Shaping a minibinder against a Bacillota sugar phosphate isomerase/epimerase

The target is a sugar phosphate isomerase/epimerase from Bacillota, possibly a single domain of it.

Target sequence: MELITREQVAGMNIHYLFYSLDYFLDSQVKAGIKTIELWPGVPHFFLDSMTYSDCKIIKKKIESRGLQVKILTPENCTYQYQFAAKEPELCEKSFKYFSNAIKVAGELGCEIMAINSGWGYLNEDREEAWKRSSNMLSRLSDVASREGIKLAMESLRPEESQLVITLNDAKRMFDEINHPNLKVMIIL

Starting binder sequence: RDPPIVVITIQIPVENYDDDYIDEVIKKAIKIAKEVQEAFENDEDPDVDPDELPPGVTLKIRLLN

Predicted structure:
Amino acid sequence: MELITREQVAGMNIHYLFYSLDYFLDSQVKAGIKTIELWPGVPHFFLDSMTYSDCKIIKKKIESRGLQVKILTPENCTYQYQFAAKEPELCEKSFKYFSNAIKVAGELGCEIMAINSGWGYLNEDREEAWKRSSNMLSRLSDVASREGIKLAMESLRPEESQLVITLNDAKRMFDEINHPNLKVMIIL
Amino acid sequence: RDPPIVVITIQIPVENYDDDYIDEVIKKAIKIAKEVQEAFENDEDPDVDPDELPPGVTLKIRLLN
């Protein structure tokens, strides 16, 4: 049983929407926080267009302050991408988007990327959307393996999805995928 | 067996950024995370009071196996 200490505490930039990324990072240093959960969303980032050069700049900003990215949490709820994409073109766009997020996590020295099941459409058979989600997460787990990243699946709220919304849902999908780079996450 | 990875993400409103306030929030978050971990190890639902944190503060507790 591990003790939980201040070393497990991370700050997250999502609430600093109207402040610069540098301001957020300086705030974490002032608070004595050593690790961050990085949300690569607008206006701080646009993950879809991030280059290797952009990653180096961002990594330098973080590391020069003695900070480390612990979790990368891609923004997808306000974008078109989802893990349970049905349309073939959207499915491939989503795969590319999340694959890039995994590569960015690797470039930033992060160990964990947060993921979810997606939601599909409420008017379709839940089990069909479940299969698409499971397949997408399996494919992404292979990408994560190559990048040295663990994917941490979290449940969504019932108003957000029909798929993985409970811990039991998450355990079912985790067991079905059965991949060493996929982890179940308990989130409060 | 490897120890579980624990991450506690705190989101604090920018206008409440005072060192003593931050330390208090962190202590409360650690207490909550320990209660959640203990409940899950005992196959119980965590008994967390949402009002235990100051207004505007959100908390994510991630326990990874």
């Amino acid at each position: 049983m591990e003790l939980i200490t201040r070393e497990q505490v991370a700050g997250m930039n999502i609430h600093y929407l109207f402040y610069s990324l540098d301001y957020f990072l300086d705030s974490q240093v002032k608070a004595g926080i050593k690790t961050i959960e990085l949300w690569p969303g607008v206006p701080h980032f646009f993950l879809d267009s991030m280059t290797y050069s952009d990653c180096k700049i961002i990594k330098k900003k973080i590391e020069s302050r003695g900070l480390q990215v612990k979790i990368l949490t891609p923004e997808n709820c306000t974008y078109q991408y989802q893990f349970a994409a049905k349309e073939p073109e959207l499915c491939e766009k989503s795969f590319k988007y999340f694959s890039n997020a995994i590569k960015v996590a690797g470039e930033l020295g992060c160990e964990i990327m947060a993921i979810n099941s997606g939601w599909g459409y409420l008017n379709e058979d839940r089990e069909e959307a479940w299969k698409r989600s499971s397949n997408m997460l399996s494919r992404l787990s292979d990408v994560a393996s190559r990048e040295g990243i663990k994917l941490a699946m979290e449940s969504l709220r019932p108003e957000e999805s029909q798929l993985v919304i409970t811990l039991n849902d998450a355990k079912r999908m985790f067991d079905e995928i059965n991949h060493p780079n996929l982890k179940v996450m308990i989130i409060l | 067996r490897d120890p579980p990875i624990v991450v506690i993400t705190i989101q604090i409103p920018v206008e409440n950024y005072d060192d003593d306030y931050i330390d208090e929030v962190i202590k409360k978050a650690i207490k909550i995370a320990k209660e959640v971990q203990e409940a899950f190890e005992n196959d119980e639902d965590p008994d967390v009071d949402p009002d235990e944190l100051p207004p505007g503060v959100t908390l994510k507790i991630r326990l990874l196996n």

Every structure and outcome here is a computed prediction, and none has been confirmed by experiment.

Q: If we swap p.Ile26Leu into the binder, is it predicted to hold the target any differently?

A: Yes, it is predicted to lose hold. In the binder's helix, Ile26 rests against target Arg6 and Val9, whereas the leucine variant cannot be placed reliably. The two side chains differ only in branching, so shape may matter here. The starting design remains the baseline.

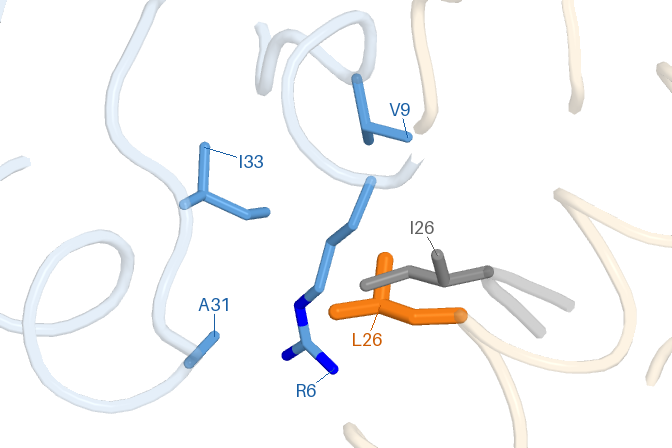
Close-up of p.Ile26Leu, with the old side chain in gray, the new one in orange, and target Arg6, Val9, Ala31 and Ile33 in blue. In every panel, a dashed line is a polar contact in that particular model; the description keeps to bonds found in a majority of the models.

Q: Is the modelled effect of p.Lys34Leu on affinity positive, negative or null?

A: Negative, so it is dropped. Lys34, further along the binder's helix, lies against target Ile4. With leucine, no trustworthy pose emerges, so there are no new contacts to explain the loss.

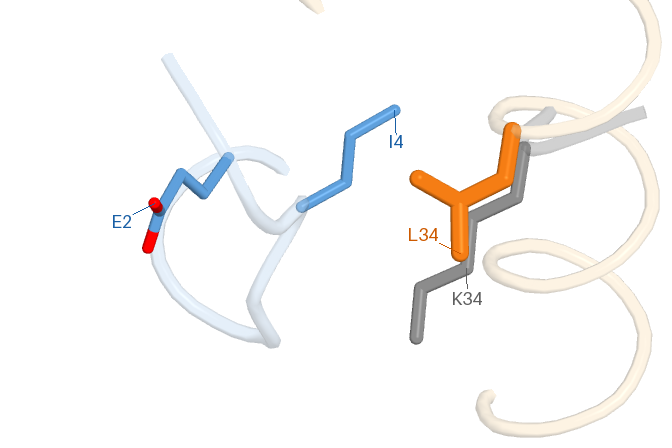
The p.Lys34Leu mutation beside target Glu2 and Ile4.

Q: Is the p.Ile26Thr + p.Glu41Ile variant expected to keep, gain or lose binding?

A: It is expected to keep about the same binding, and the baseline stands. In the binder's helix, Thr26 retains target Arg6 but lets go of Val9, while Ile41 gives up glutamate's contact with target Met1. Threonine branches like isoleucine, which may make it tolerable, although the mutations could also offset each other.

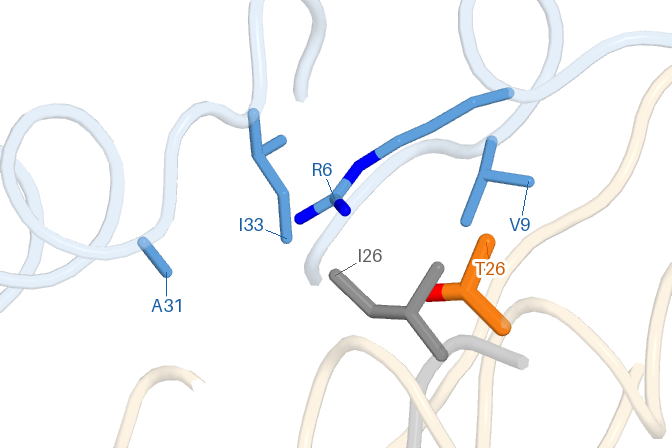
The p.Ile26Thr mutation with target Arg6, Val9, Ala31 and Ile33.

Q: What is the predicted verdict on p.Leu63Phe?

A: Beneficial, and it joins the baseline. On the binder's second strand, Leu63 only grazes target Val184, Met185 and Ile186. Phe63 forms a backbone hydrogen bond with target Val184. The ring cannot make that bond itself, but may help seat the two strands together.

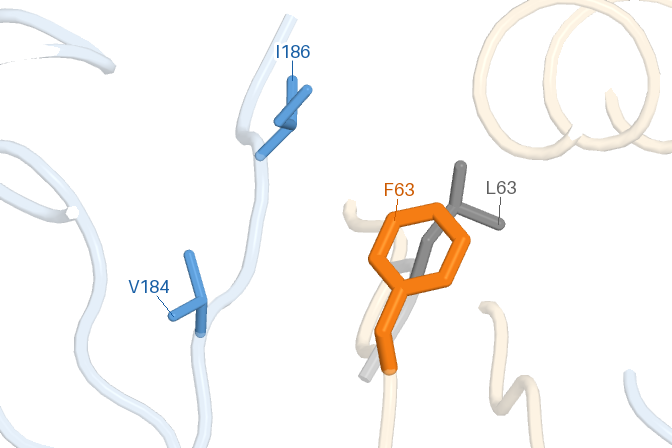
The p.Leu63Phe mutation beside target Val184 and Ile186.

Q: With p.Ile5Glu + p.Arg62Leu swapped in, does the modelled hold change?

A: Yes, the binder is predicted to hold on better, and both mutations are carried forward. On its second strand, Arg62 forms a salt bridge with target Glu37. Leu62 gives up that bridge and target Ile71 but keeps target Ile112, Ala152 and Met185, a nonpolar patch that plausibly suits leucine.

Position 5, on the binder's first strand, makes no lasting contact before or after. Binder Ile10 gains a backbone bond to target Met12, while binder Phe63 loses its own. Neither mutation can be credited alone.

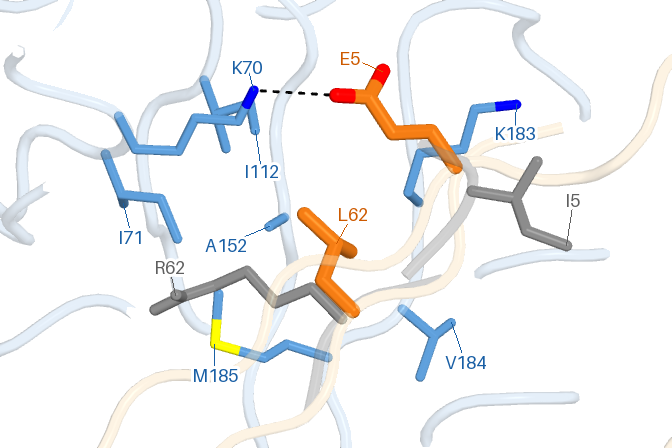
The p.Ile5Glu + p.Arg62Leu mutations among target residues including Lys70, Ile112, Ala152 and Met185.

Q: Does p.Ile30Arg have a positive, negative or null effect on computed affinity?

A: Positive, making this the new baseline. In the binder's helix, Ile30 lies against target Ile4, Thr5 and Arg6. Arg30 still touches target Ile4 and also hydrogen-bonds to its backbone, so a long side chain with a polar tip seems to suit this loop. The whole pose shifts too, and binder Val14 gains contacts with target Tyr16 and Ser27.

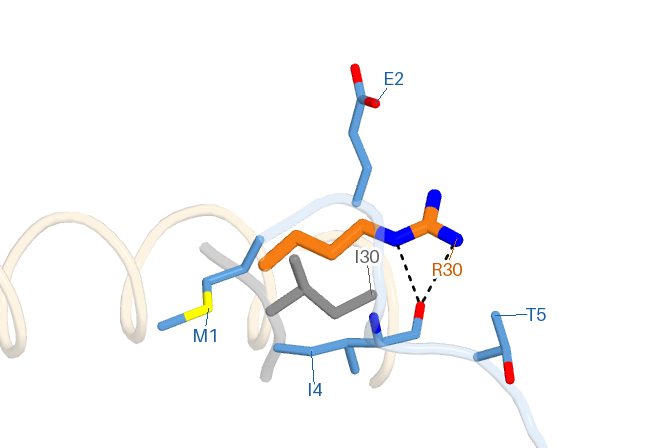
The p.Ile30Arg mutation near target Met1, Glu2, Ile4 and Thr5, with the old binder overlaid on the new pose.

Q: Should we expect p.Glu44Phe to keep, gain or lose binding?

A: A large loss is expected, so Glu44 stays. This binder loop residue only brushes target Leu167. Phe44 finds no stable partner, and the binder adopts a different pose. The local contacts do not explain so large an effect.

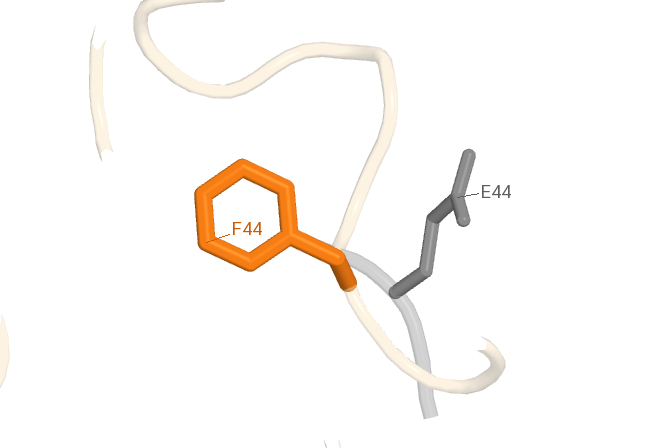
The p.Glu44Phe mutation, with the old binder overlaid on the new pose and no target residue near enough to draw.

Q: What is the computed verdict on p.Leu59Ile?

A: Strongly detrimental, and the baseline is unchanged. On the binder's second strand, Leu59 meets target Leu188 through both packing and a backbone hydrogen bond. Ile59 keeps only the bond, and binder Leu53 also loses touch with that leucine. Moving the branch toward the backbone probably spoils a small hydrophobic cluster.

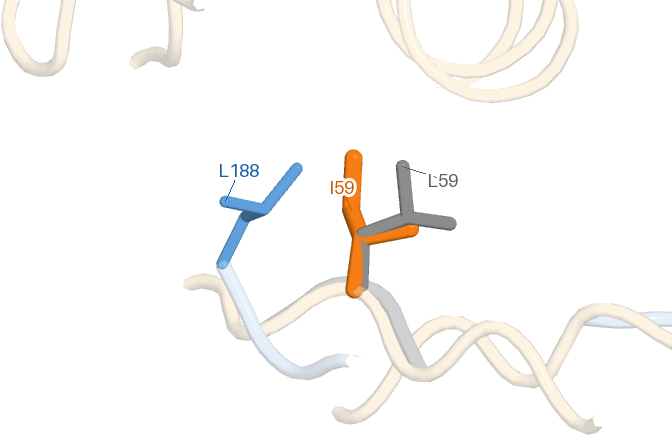
The p.Leu59Ile mutation beside target Leu188.

Q: If we introduce p.Gln11Gly + p.Ile26Thr, is the predicted grip any different?

A: Yes, it is predicted to be far weaker, and neither mutation is kept. In a binder loop, Gln11 leans on target His15, which glycine hardly reaches. Binder Ile26 now touches target Ile4, Thr5 and Arg6, but Thr26 keeps only Thr5. Binder Asp19 also loses a hydrogen bond to target Arg6. Both side chains shrink, and either or both could be responsible.

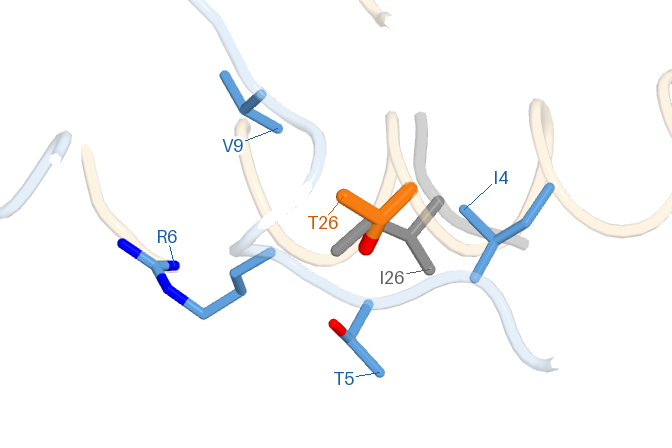
The p.Ile26Thr mutation with target Ile4, Thr5, Arg6 and Val9.

Q: Is the predicted effect of p.Lys34Arg on affinity positive, negative or null?

A: Essentially null, so Lys34 remains. In this pose, either residue on the binder's helix merely skims target Met1. Given the earlier loss with leucine, the position may prefer a long, charged side chain, though that comparison used another baseline.

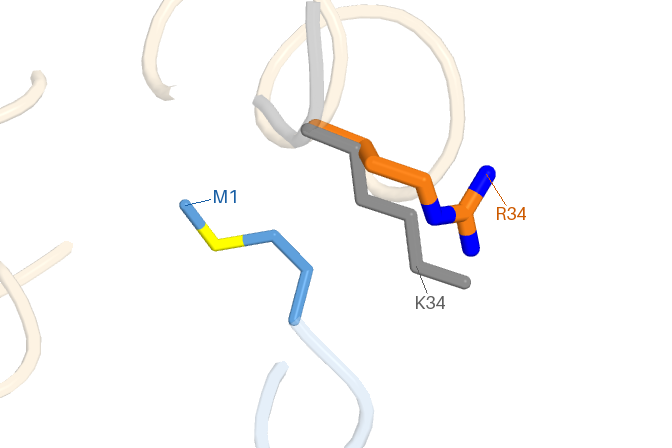
The p.Lys34Arg mutation near target Met1.

Q: Is p.Phe63Ile expected to keep, gain or lose binding?

A: It is expected to lose a great deal, and is discarded. Binder Ile63 preserves the backbone bond to target Val184 and the contact with Ile186, while binder Phe40 loses target Leu167. The ring's bulk may support neighboring packing, since the partners of position 63 itself do not change.

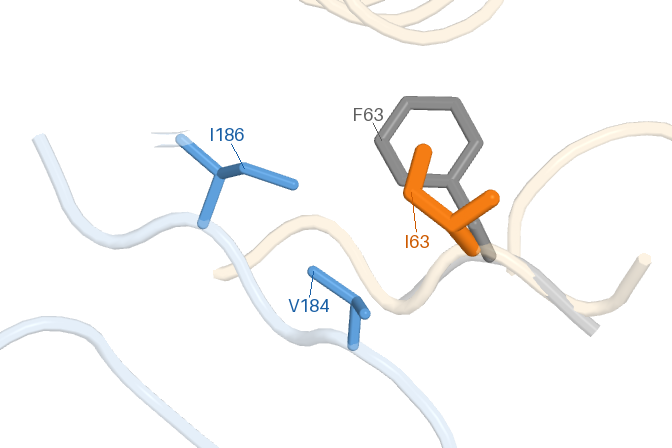
The p.Phe63Ile mutation beside target Val184 and Ile186.

Q: What verdict do the predictions give on p.Arg30Met?

A: Strongly detrimental, so Arg30 is retained. Binder Met30 still touches target Ile4, but its side chain cannot donate a hydrogen bond to that backbone. Isoleucine lacks this ability too, which suggests that arginine's polar tip is what counts.

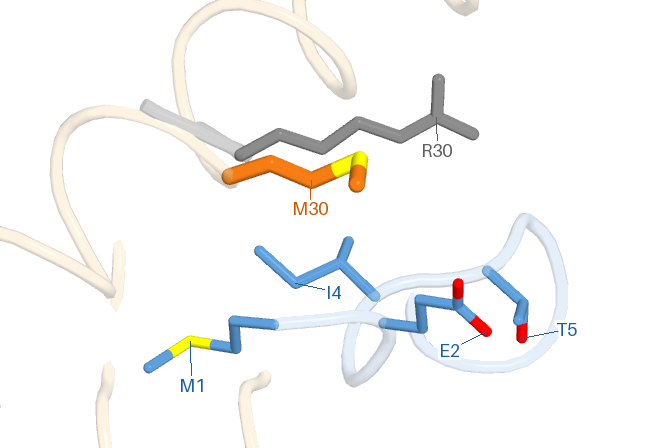
The p.Arg30Met mutation with target Met1, Glu2, Ile4 and Thr5.

Q: Does swapping in p.Val14Ala + p.Tyr17Trp alter the modelled hold?

A: Yes, the modelled hold weakens, and the baseline stays. In the binder loop, Ala14 keeps the backbone hydrogen bond to target Tyr16 but loses valine's contacts with target Ser27 and Ala31. Binder Tyr17 scarcely reaches target Ala31 and Ile33, whereas Trp17 settles against both and Val9. The added packing may not repay what is lost, but the two effects cannot be separated.

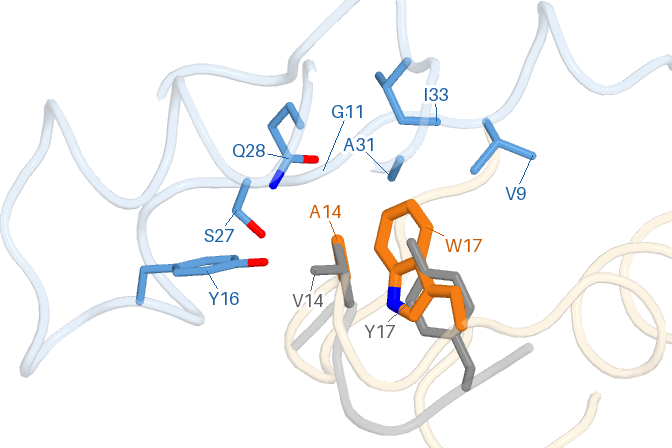
The p.Val14Ala + p.Tyr17Trp mutations among target residues including Val9, Tyr16, Ser27, Ala31 and Ile33.

Q: Is p.Ile26Glu positive, negative or null for computed affinity?

A: Strongly negative, so Ile26 stays. Binder Glu26 forms a salt bridge with target Arg6, hydrogen-bonds to its backbone and touches Val9, but abandons target Ile4 and Thr5. Elsewhere, binder Glu5 loses the salt bridge it now makes with target Lys70, and binder Val7 loses target Ile71. An attractive new charge pair apparently cannot make up for these disruptions.

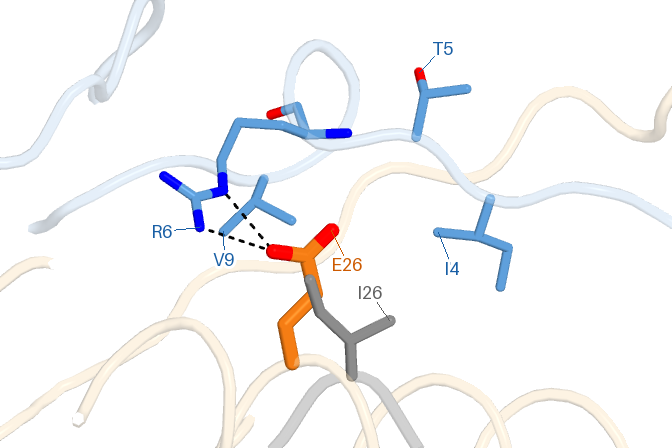
The p.Ile26Glu mutation with target Ile4, Thr5, Arg6 and Val9.

Q: Would we expect p.Phe63His to keep, gain or lose binding?

A: A loss is expected, though a smaller one than with isoleucine, and Phe63 stays. Binder His63 keeps the bond to target Val184 and the contact with Ile186. However, binder Phe40 loses target Val184, and binder Leu62 loses target Ala152 and Lys183. A smaller, more polar ring seems only a partial substitute.

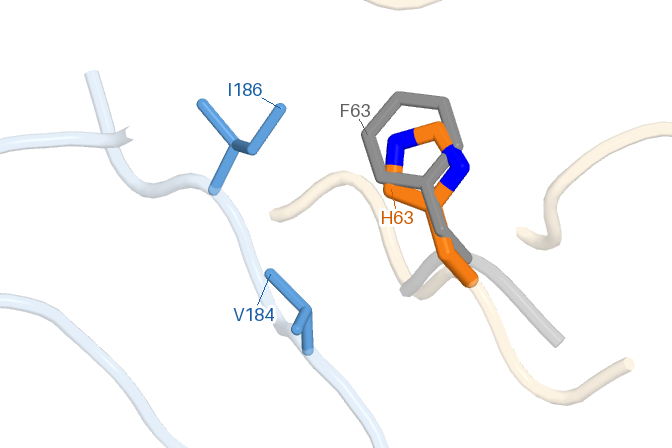
The p.Phe63His mutation beside target Val184 and Ile186.

The best design overall carries p.Ile5Glu + p.Ile30Arg + p.Arg62Leu + p.Leu63Phe. It is predicted to bind far better than the starting design, and its interface is modelled with confidence.

Final binder sequence: RDPPEVVITIQIPVENYDDDYIDEVIKKARKIAKEVQEAFENDEDPDVDPDELPPGVTLKILFLN

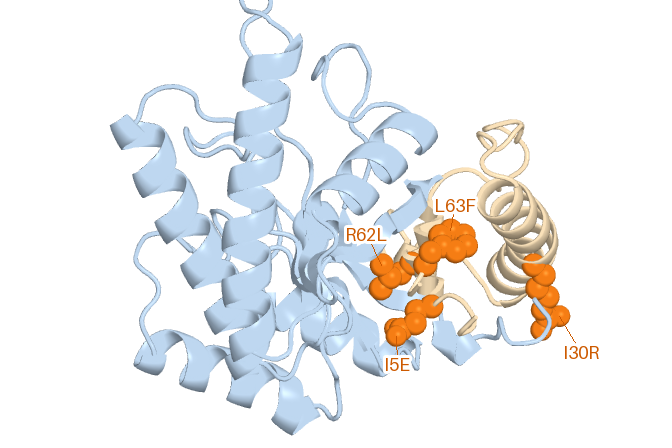
The whole final complex, with the target in pale blue, the binder in pale orange and the side chains that differ from the start as orange spheres.

For this target, the predictions favor a binder that pairs backbones along two strands: binder Ile8 and Ile10 with target Gln8 and Ala10, and binder Leu59, Ile61 and Phe63 with target Leu188, Ile186 and Val184. On the second strand they favor leucine at 59 and a large nonpolar ring at 63. Leu62, on the target's nonpolar patch, and Glu5, near target Lys70, are supported only as a pair. In the binder's helix, they favor isoleucine at 26 and arginine at 30, which bonds to the backbone of target Ile4.

The predictions argue against leucine or glutamate at binder position 26, nonpolar residues at 30, leucine at 34, phenylalanine at 44, isoleucine at 59 and smaller side chains at 63. Trimming binder Gln11 or Val14 also looks risky, although each is changed only alongside another mutation.